# Reshaping a minibinder against a DUF4280 protein

The site on this DUF4280 domain-containing protein from Flavobacteriaceae posed a problem of mixed chemistry. Much of it consisted of loops, where hydrophobic side chains lay among charged groups and exposed backbone, and the rest included a strand near the C-terminus. A binder has to cover the greasy parts of such a surface while giving partners to the polar groups it takes out of water.

Target sequence: MEDYIVVESATMQCKYGSVESSFLNSEDHGFKIEDKNPILDSNVNICDFIFCCLHKKACEFETLEKKWLNTANSGTAEGKYITTKSVLLCKQGGVISIVNSGQDCIIEKAGTLKIVGLK

Starting minibinder, 90 residues: SKLKIEITLFAIDFLKRYKKMSKEEIVKEVIDFSKKYGLEITLEEFSKDSFMFSFYDENDNIIEKRRFKKKNIEKNSEKIREYEEYYKKQ

Structure prediction before any mutation:
Amino acid sequence: MEDYIVVESATMQCKYGSVESSFLNSEDHGFKIEDKNPILDSNVNICDFIFCCLHKKACEFETLEKKWLNTANSGTAEGKYITTKSVLLCKQGGVISIVNSGQDCIIEKAGTLKIVGLK
Amino acid sequence: SKLKIEITLFAIDFLKRYKKMSKEEIVKEVIDFSKKYGLEITLEEFSKDSFMFSFYDENDNIIEKRRFKKKNIEKNSEKIREYEEYYKKQ
Repeated sequence: MEDYIVVESATMQCKYGSVESSFLNSEDHGFKIEDKNPILDSNVNICDFIFCCLHKKACEFETLEKKWLNTANSGTAEGKYITTKSVLLCKQGGVISIVNSGQDCIIEKAGTLKIVGLK
Repeated sequence: SKLKIEITLFAIDFLKRYKKMSKEEIVKEVIDFSKKYGLEITLEEFSKDSFMFSFYDENDNIIEKRRFKKKNIEKNSEKIREYEEYYKKQ
């Protein structure tokens, strides 16, 4: 996998997680790649991984450090961009890696089935 | 919580079956699940076999928002089986 800057549509996985995760938020820092916000190393706001196969219980993801490791050399005054080689460490022993940078993600609603539940 | 487990299992089961379902059947299953738990559910297909599920409570607070991909479920089938067994013990 080549080194790409990770953007808001990226997905990631934990070595022991049952499903992939994604970023819950992103911030506009003034620079966009394909109309998407790049992710800074300080953004650890991600979905959990549902089930932890290491501990055989629900995922209790919590970052060991409040930042991604192995970042790009570039960034903003607020932090460095993360790449497809960046990792995030979980206190429970998991290692979180980037599955897809998000740059090749086509997020279009063409053909979208949208259903809203009724009470 | 147990609700997050139910939501996750609903999404996983949906991804296993939706190609064999008519649009009407899909709508009915989403509505039935929504009514059972008092939720508002938005389901959006983003790409082939990739869906964004959004679950909201009665006050419009987000409970869970997650992209599920069929290929990810298939790749992690053993881990998913372990998760399903975990749920049975709860």

Each round made one or more changes to the working design, meaning the best design up to that point, and was compared with it. The structures and binding effects described here were computed, and it would take experiments to confirm them.

## Round 1: T42E and I62L

The binder's Thr42, in strand 1, grazed target Lys114, Ile115 and Val116, while its loop residue Ile62 had no steady partner. With glutamate and leucine in their places, predicted binding was essentially unchanged. The variant could not be placed reliably on the target, leaving no contacts to interpret, and the starting design was retained.

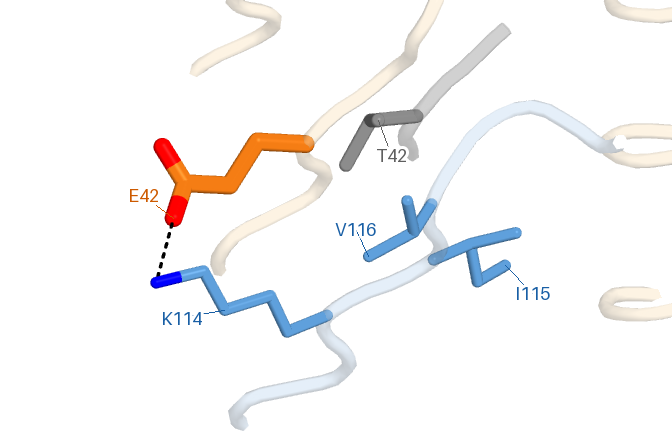
T42E beside target Lys114, Ile115 and Val116, with the old side chain in gray, the new one in orange and target residues in blue. Here and below, any dashes link polar atoms that lie close in one sampled model; only those that persist from model to model count as bonds in the text.

## Round 2: E45H, R66W and N72K

In strand 3, binder Arg66 lay against target Val19 and Ile50, hydrogen-bonded to the backbone of Glu20 and Asp48, and formed a salt bridge with Asp48. Binder Glu45 skimmed target Glu108, Gly111 and Leu113, and binder Asn72 rested on target Glu20.

The combination was predicted to bind worse and was dropped. No reliable binding geometry emerged. Tryptophan cannot reproduce arginine's charge and hydrogen bonding, a plausible cause, although the other changes may have contributed.

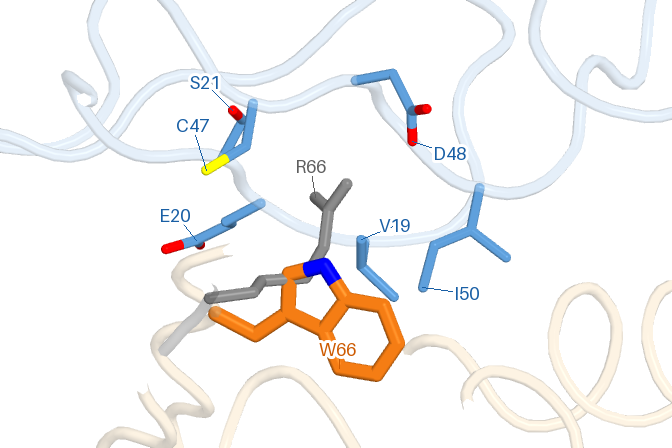
R66W with target Val19, Glu20, Asp48 and Ile50.

## Round 3: L39V, E64D and Y86F

Neither Leu39, in a binder loop, nor Glu64, in strand 3, made steady contact, whereas Tyr86 in helix 3 leaned on target Phe51. The predicted effect was neutral, and the changes were not kept. Binder Phe86 still met target Phe51, suggesting that this contact needed no hydroxyl. The new valine and aspartate only brushed the target.

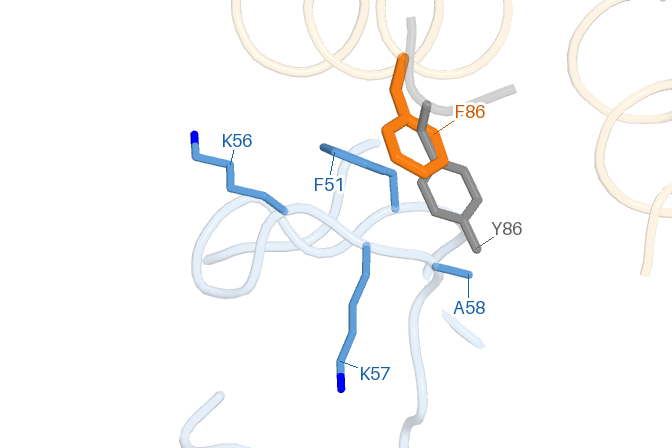
Y86F with target Phe51, Lys56, Lys57 and Ala58.

## Round 4: K65E, R66I and K79Y

Binder Lys65 grazed target Cys47, beside the network that binder Arg66 made around target Asp48. In helix 3, binder Lys79 hydrogen-bonded to the backbone of target Lys15 and Gly17 and lay along Ser18 and Cys53.

These changes were predicted to weaken binding and were discarded. The binder's placement was uncertain, but removing three positive side chains, two of them donors to the target backbone, may have cost it polar anchoring.

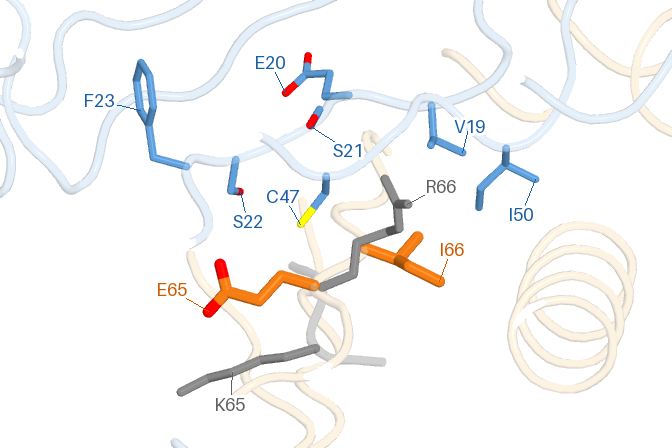
R66I and K65E with target Val19, Glu20, Ser22, Cys47 and Ile50.

## Round 5: L39V, Y83M and Y86F

Binder Tyr83 sat on target Ile50 and Phe51, about a helical turn from binder Tyr86, which also touched Phe51. Binder Leu39 had no regular partner. This variant was predicted to bind far better and became the working design.

Binder Met83 kept both hydrophobic partners and added target Ser18, binder Phe86 met target Phe51 and Lys57, and the valine just reached target Gly117. Flexible methionine may have fitted between these loops better than a rigid ring. Round 3 shared the other two changes, which pointed toward Y83M, though E64D there clouded the comparison.

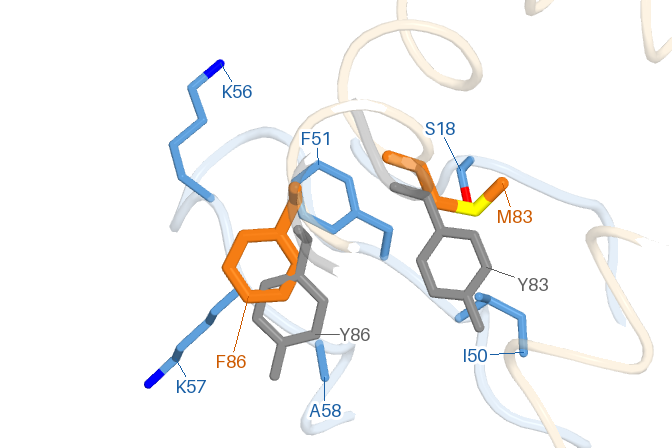
Y83M and Y86F with target Ser18, Ile50, Phe51 and Lys57.

## Round 6: I5M, T8F and R67Y

In binder helix 1, Ile5 grazed target Ile50 and Thr8 rested against it. Binder Arg67, in strand 3, hydrogen-bonded to the backbone of target Ser9 and contacted Thr11. Predicted binding was reduced, so the set was rejected.

The new phenylalanine reached target Val19 and Ile50, and the tyrosine met Ser9 and Ser22. However, binder Lys4 lost target Ile50 and binder Arg66 lost target Val19, so the added bulk may have displaced useful contacts.

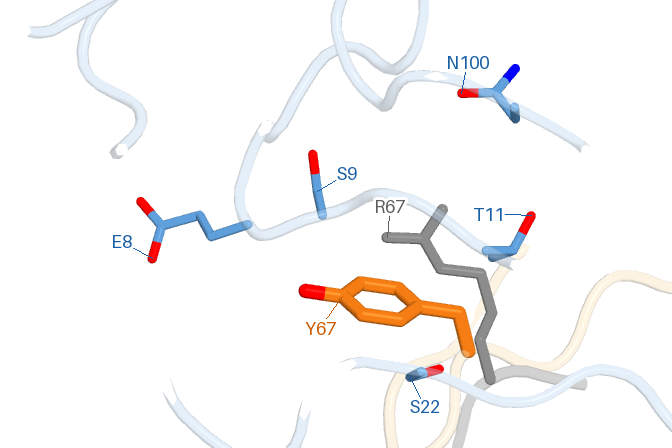
R67Y with target Ser9, Thr11 and Ser22.

## Round 7: F46L

Phe46, in binder strand 1, lay against target Glu108. Leucine here was predicted to strengthen binding and was carried forward.

The smaller side chain only skimmed target Ile106 and Ile107, so local packing did not explain the gain. Farther away, binder Ile62, Lys65 and Arg67 picked up target Leu24, Ser22 and Glu20 respectively, while some other contacts lapsed. Removing the ring perhaps let the binder settle differently.

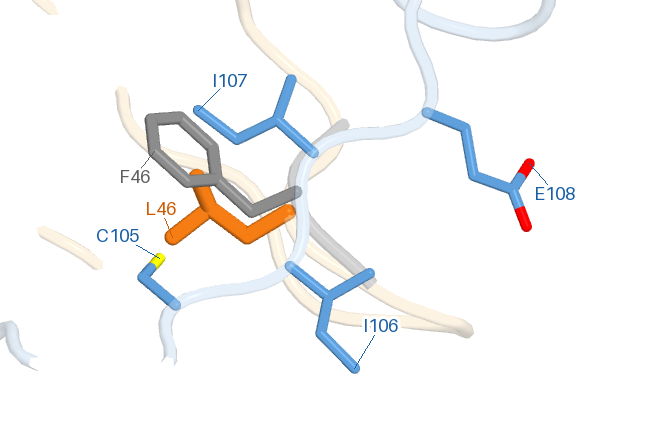
F46L with target Ile106, Ile107 and Glu108.

## Round 8: G38P, I41V and E44A

Binder loop residue Gly38 lightly touched target Lys119. In strand 1, binder Ile41 skimmed target Ile115 through Gly117, and binder Glu44 rested on target Thr112. The predicted effect was negative, and none of the changes stayed.

All three replacements made only glancing contact. Shorter side chains may have loosened the fit along the target's strand, or proline may have strained a loop that suited glycine.

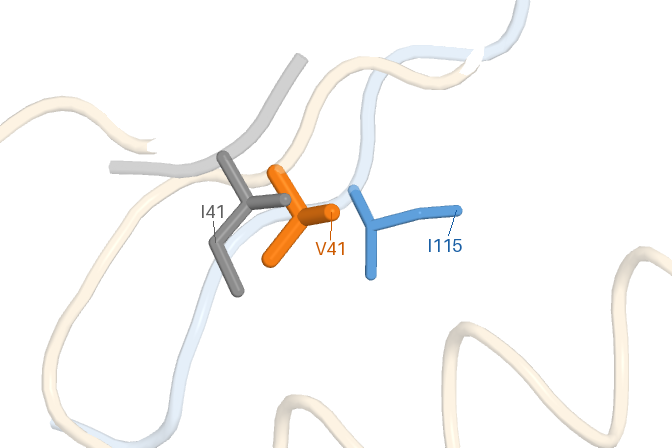
I41V beside target Ile115.

## Round 9: E45P

Glu45, in binder strand 1, made light contact with target Gly111, Thr112 and Leu113. The proline variant was predicted to bind worse and was set aside.

Proline still brushed target Gly111 and Thr112, but the distant contacts gained in round 7 disappeared. Because proline restricts the backbone, it may have shifted how this particular design sat on the target.

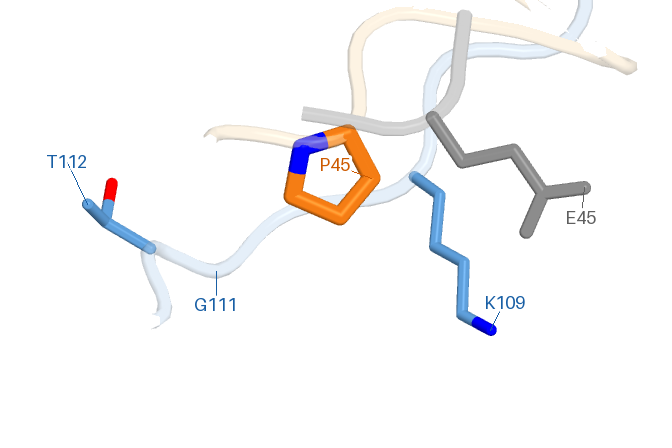
E45P with target Lys109, Gly111 and Thr112.

## Round 10: E44L

The neighbouring binder residue, Glu44, lay against target Thr112. Exchanging it for leucine was predicted to weaken binding, so glutamate remained. Leucine gave up that contact and merely grazed target Ile107 and Leu113. The extra hydrophobic surface apparently found nowhere to bury itself.

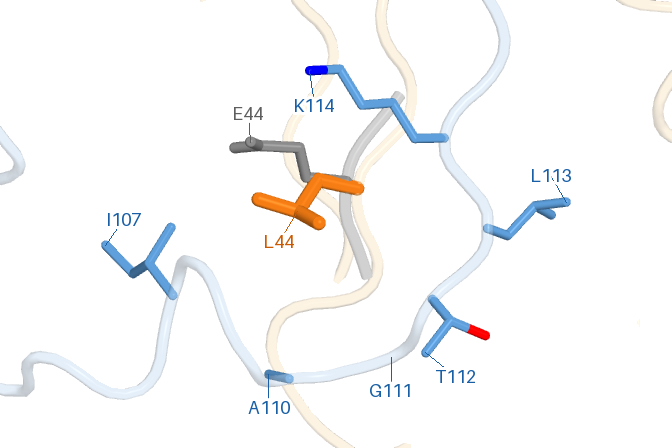
E44L with target Ile107, Thr112 and Leu113.

## Round 11: L43Q, I62V and K65Y

Binder Leu43 skimmed target Leu113 through Ile115, binder Ile62 rested on target Leu24, and binder Lys65 met target Ser22 through packing and a backbone hydrogen bond. Predicted binding was reduced, and the working design stood.

Glutamine made contact with target Leu113, but valine lost Leu24 and tyrosine only brushed Ser22 and nearby residues. The losses around binder strand 3 probably outweighed any gain.

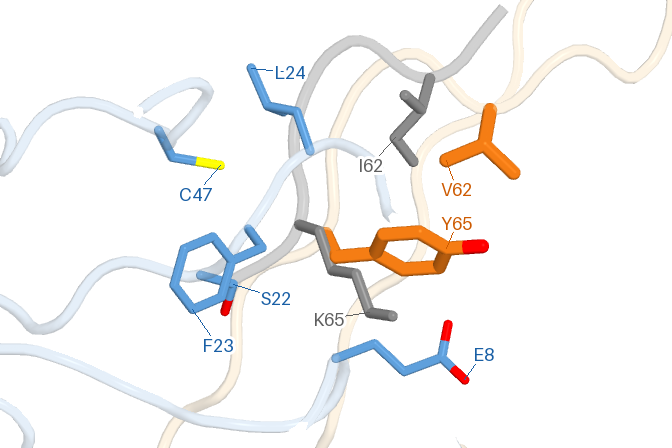
K65Y and I62V with target Ser22, Phe23, Leu24 and Cys47.

## Round 12: K23A and F86Q

Lys23, in binder helix 2, leaned on target Leu113, while binder Phe86 covered target Phe51, Lys57 and Ala58. The pair had a negative predicted effect and was not adopted.

Alanine made no steady contact, and glutamine touched target Phe51 and Lys56. Both changes removed nonpolar surface from the interface, so either could have been responsible.

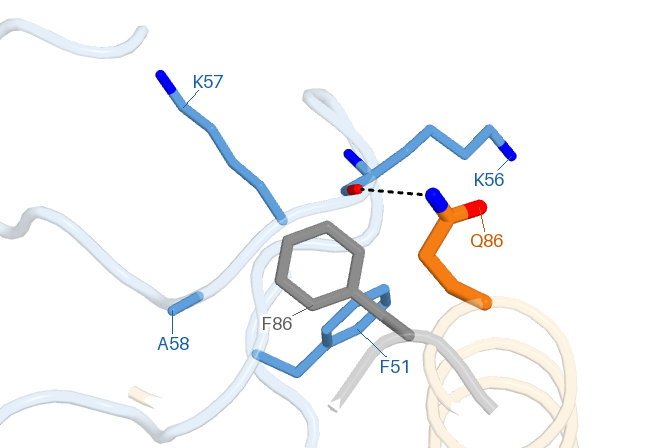
F86Q with target Phe51, Lys56, Lys57 and Ala58.

## Round 13: E45K and R66I

Binder Glu45 lay loosely beside target Gly111 through Leu113, and binder Arg66 still bridged the target loops carrying Glu20 and Asp48. With lysine and isoleucine substituted, the design was predicted to bind far worse and was discarded.

It had no dependable modelled position. Isoleucine could in principle supply packing but none of arginine's polar bonds, although the charge reversal at binder position 45 could also have mattered.

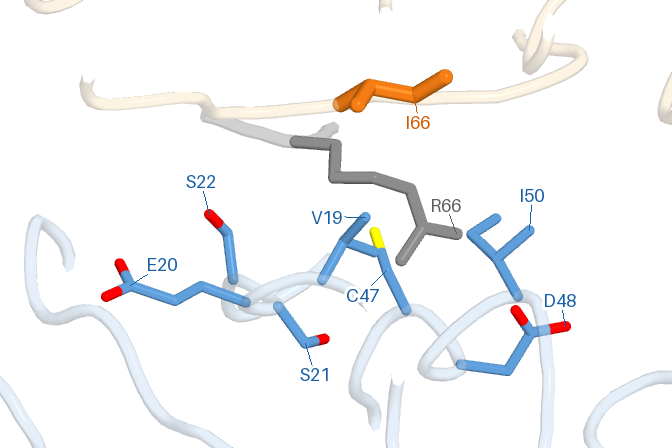
R66I with target Val19, Glu20, Asp48 and Ile50.

## Round 14: L46F, R66Q and R67Q

Binder Leu46 grazed target Ile106 and Ile107. Binder Arg66 paired with target Asp48, and binder Arg67 touched target Thr11 and formed a salt bridge with Glu20. Predicted binding was greatly reduced, and all three changes were dropped.

The complex could not be modelled with confidence. Glutamine can donate hydrogen bonds but has no charge to offer these acidic residues, and undoing the favourable F46L probably added to the loss.

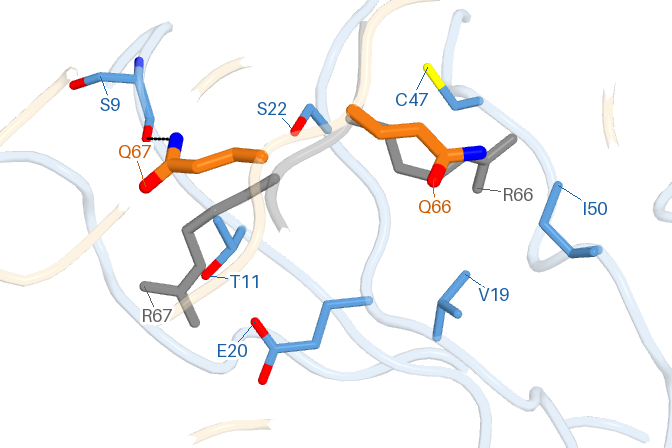
R66Q and R67Q with target Ser9, Thr11, Val19, Glu20 and Ile50.

## Round 15: K4M, N72R and K79H

Binder Lys4 formed a salt bridge with target Asp48, and binder Asn72 hydrogen-bonded to target Glu20. Binder Lys79 bonded to the backbone of target Lys15 and lay along Ser18 and Cys53. The changes were predicted to weaken binding sharply and were rejected.

Arginine paired with target Glu20 and histidine bonded to the Gly17 backbone, while methionine only grazed Ile50. The new bonds seemingly failed to make up for the lysines, but no single change could be blamed.

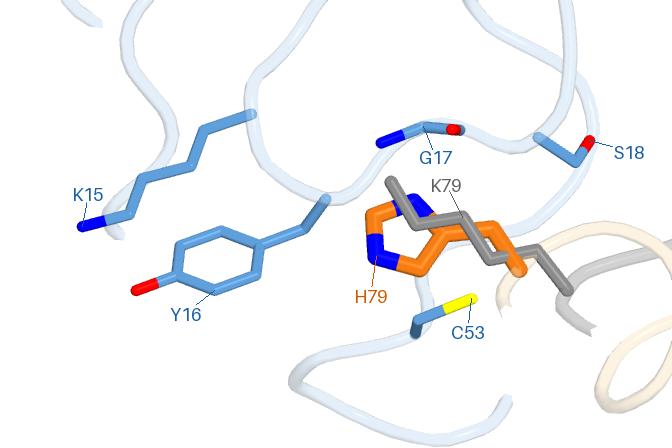
K79H with target Lys15, Tyr16, Gly17, Ser18 and Cys53.

## Round 16: N72S, M83Y and F86Y

Along binder helix 3, Asn72 bonded to target Glu20, Met83 covered target Ser18, Ile50 and Phe51, and Phe86 covered target Phe51, Lys57 and Ala58. The predicted effect was strongly negative, so the working design was retained.

Serine preserved the bond to target Glu20, but the restored tyrosines reached only Ile50 and Phe51. As round 5 had suggested, this patch seemed to suit the less polar methionine and phenylalanine pair.

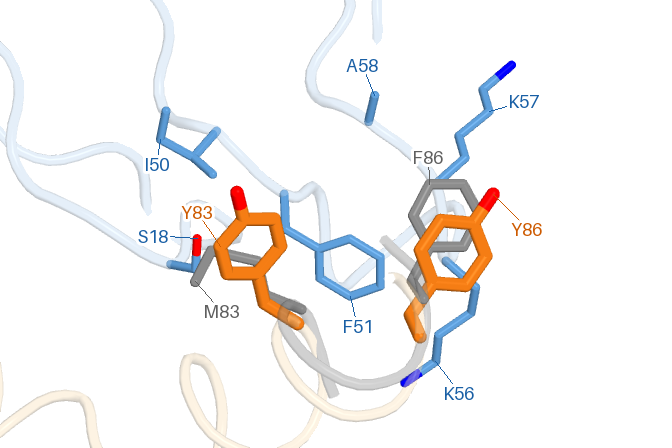
F86Y and M83Y with target Ser18, Ile50, Phe51, Lys57 and Ala58.

## Round 17: N72S

Here binder Asn72, hydrogen-bonded to target Glu20, was changed alone. Predicted binding was about unchanged, and asparagine stayed. Serine both bonded to and lay against Glu20, so a smaller polar group appeared sufficient. This implicated the two tyrosines in the loss of round 16.

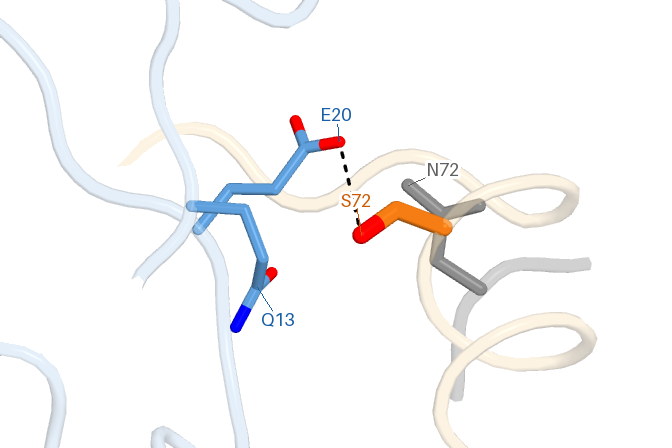
N72S with target Gln13 and Glu20.

## Round 18: I5M, E45P and I62L

Binder Ile5 grazed target Ile50, binder Glu45 skimmed target Gly111 through Leu113, and binder Ile62 rested on target Leu24. Predicted binding was improved, and all three changes entered the working design.

Methionine now sat against target Ile50, while proline and leucine made only light contact. Binder Ile41 gained a backbone hydrogen bond with target Ile115, and binder Glu40 a salt bridge with target Lys114. Better packing and strand pairing may explain the gain. Since E45P alone had been unfavourable, its cost was either outweighed or altered by its companions.

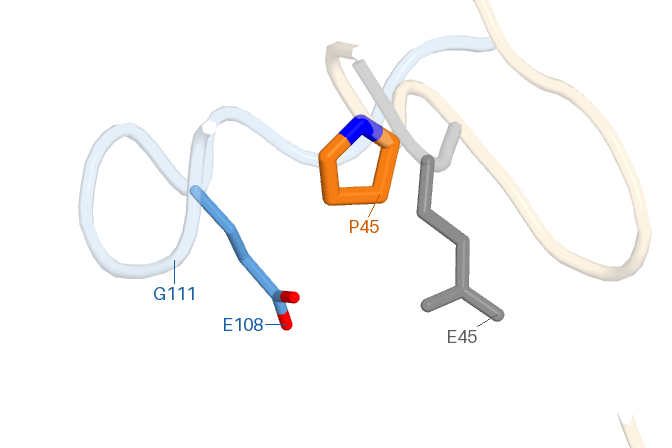
E45P with target Glu108 and Gly111.

## Round 19: V30T and N72S

Val30, in binder helix 2, leaned on target Ile115, and binder Asn72 touched and hydrogen-bonded to target Glu20. The variant was predicted to bind better, and both changes were kept.

Threonine and serine preserved those contacts, while binder Lys69 gained a hydrogen bond to target Thr11 and a salt bridge with Glu20. These may account for the improvement. N72S had been neutral in an earlier background, hinting at a role for V30T or the combination.

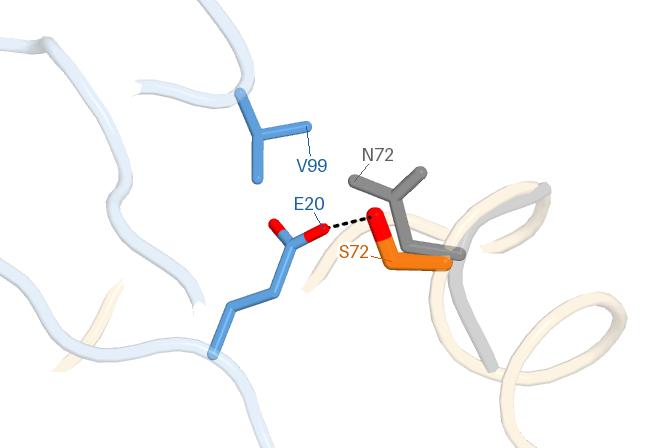
N72S with target Glu20 and Val99.

## The design with I5M, V30T, L39V, E45P, F46L, I62L, N72S, Y83M and Y86F

Round 19 gave the best design of the run. It was predicted to bind far better than the start, with a confidently modelled interface.

Final sequence: SKLKMEITLFAIDFLKRYKKMSKEEIVKETIDFSKKYGVEITLEPLSKDSFMFSFYDENDNLIEKRRFKKKSIEKNSEKIREMEEFYKKQ

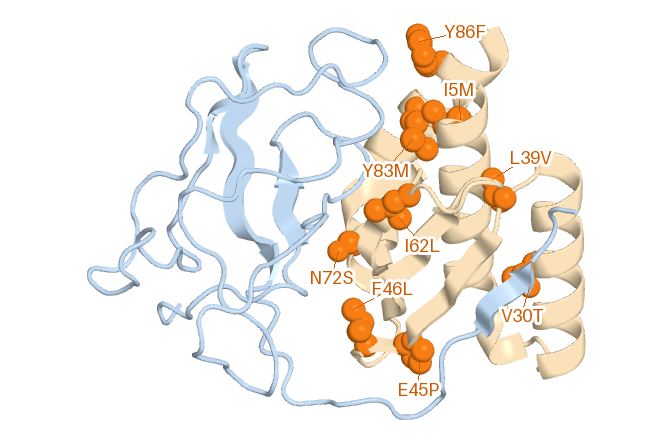
The whole final complex, with the target in pale blue, the binder in pale orange and side chains that differ from the start as orange spheres.

## What this target wants from a binder

The predictions favoured nonpolar cover for target Ile50 and Phe51, supplied by binder Met83 and Phe86, with Met5 and Thr8 alongside. Around that patch they favoured long, positive side chains: binder Arg66 and Lys4 at target Asp48, binder Arg67 near target Ser9 and Asp104, and binder Lys79 at the backbone of target Lys15. The case was strongest for Arg66, since every variant lacking it fared worse and lost a reliable placement, though none changed it alone.

In the final model, binder Ile41 and Leu43 paired their backbones with target Ile115 and Leu113. On that binder strand, the predictions preferred leucine to phenylalanine at position 46 and glutamate to leucine at 44, while proline at 45 succeeded only in combination. At binder position 72, either asparagine or serine served target Glu20.

The predictions argued against tyrosines at both 83 and 86, against stripping the binder's positive anchors, and against adding bulk at the expense of existing contacts.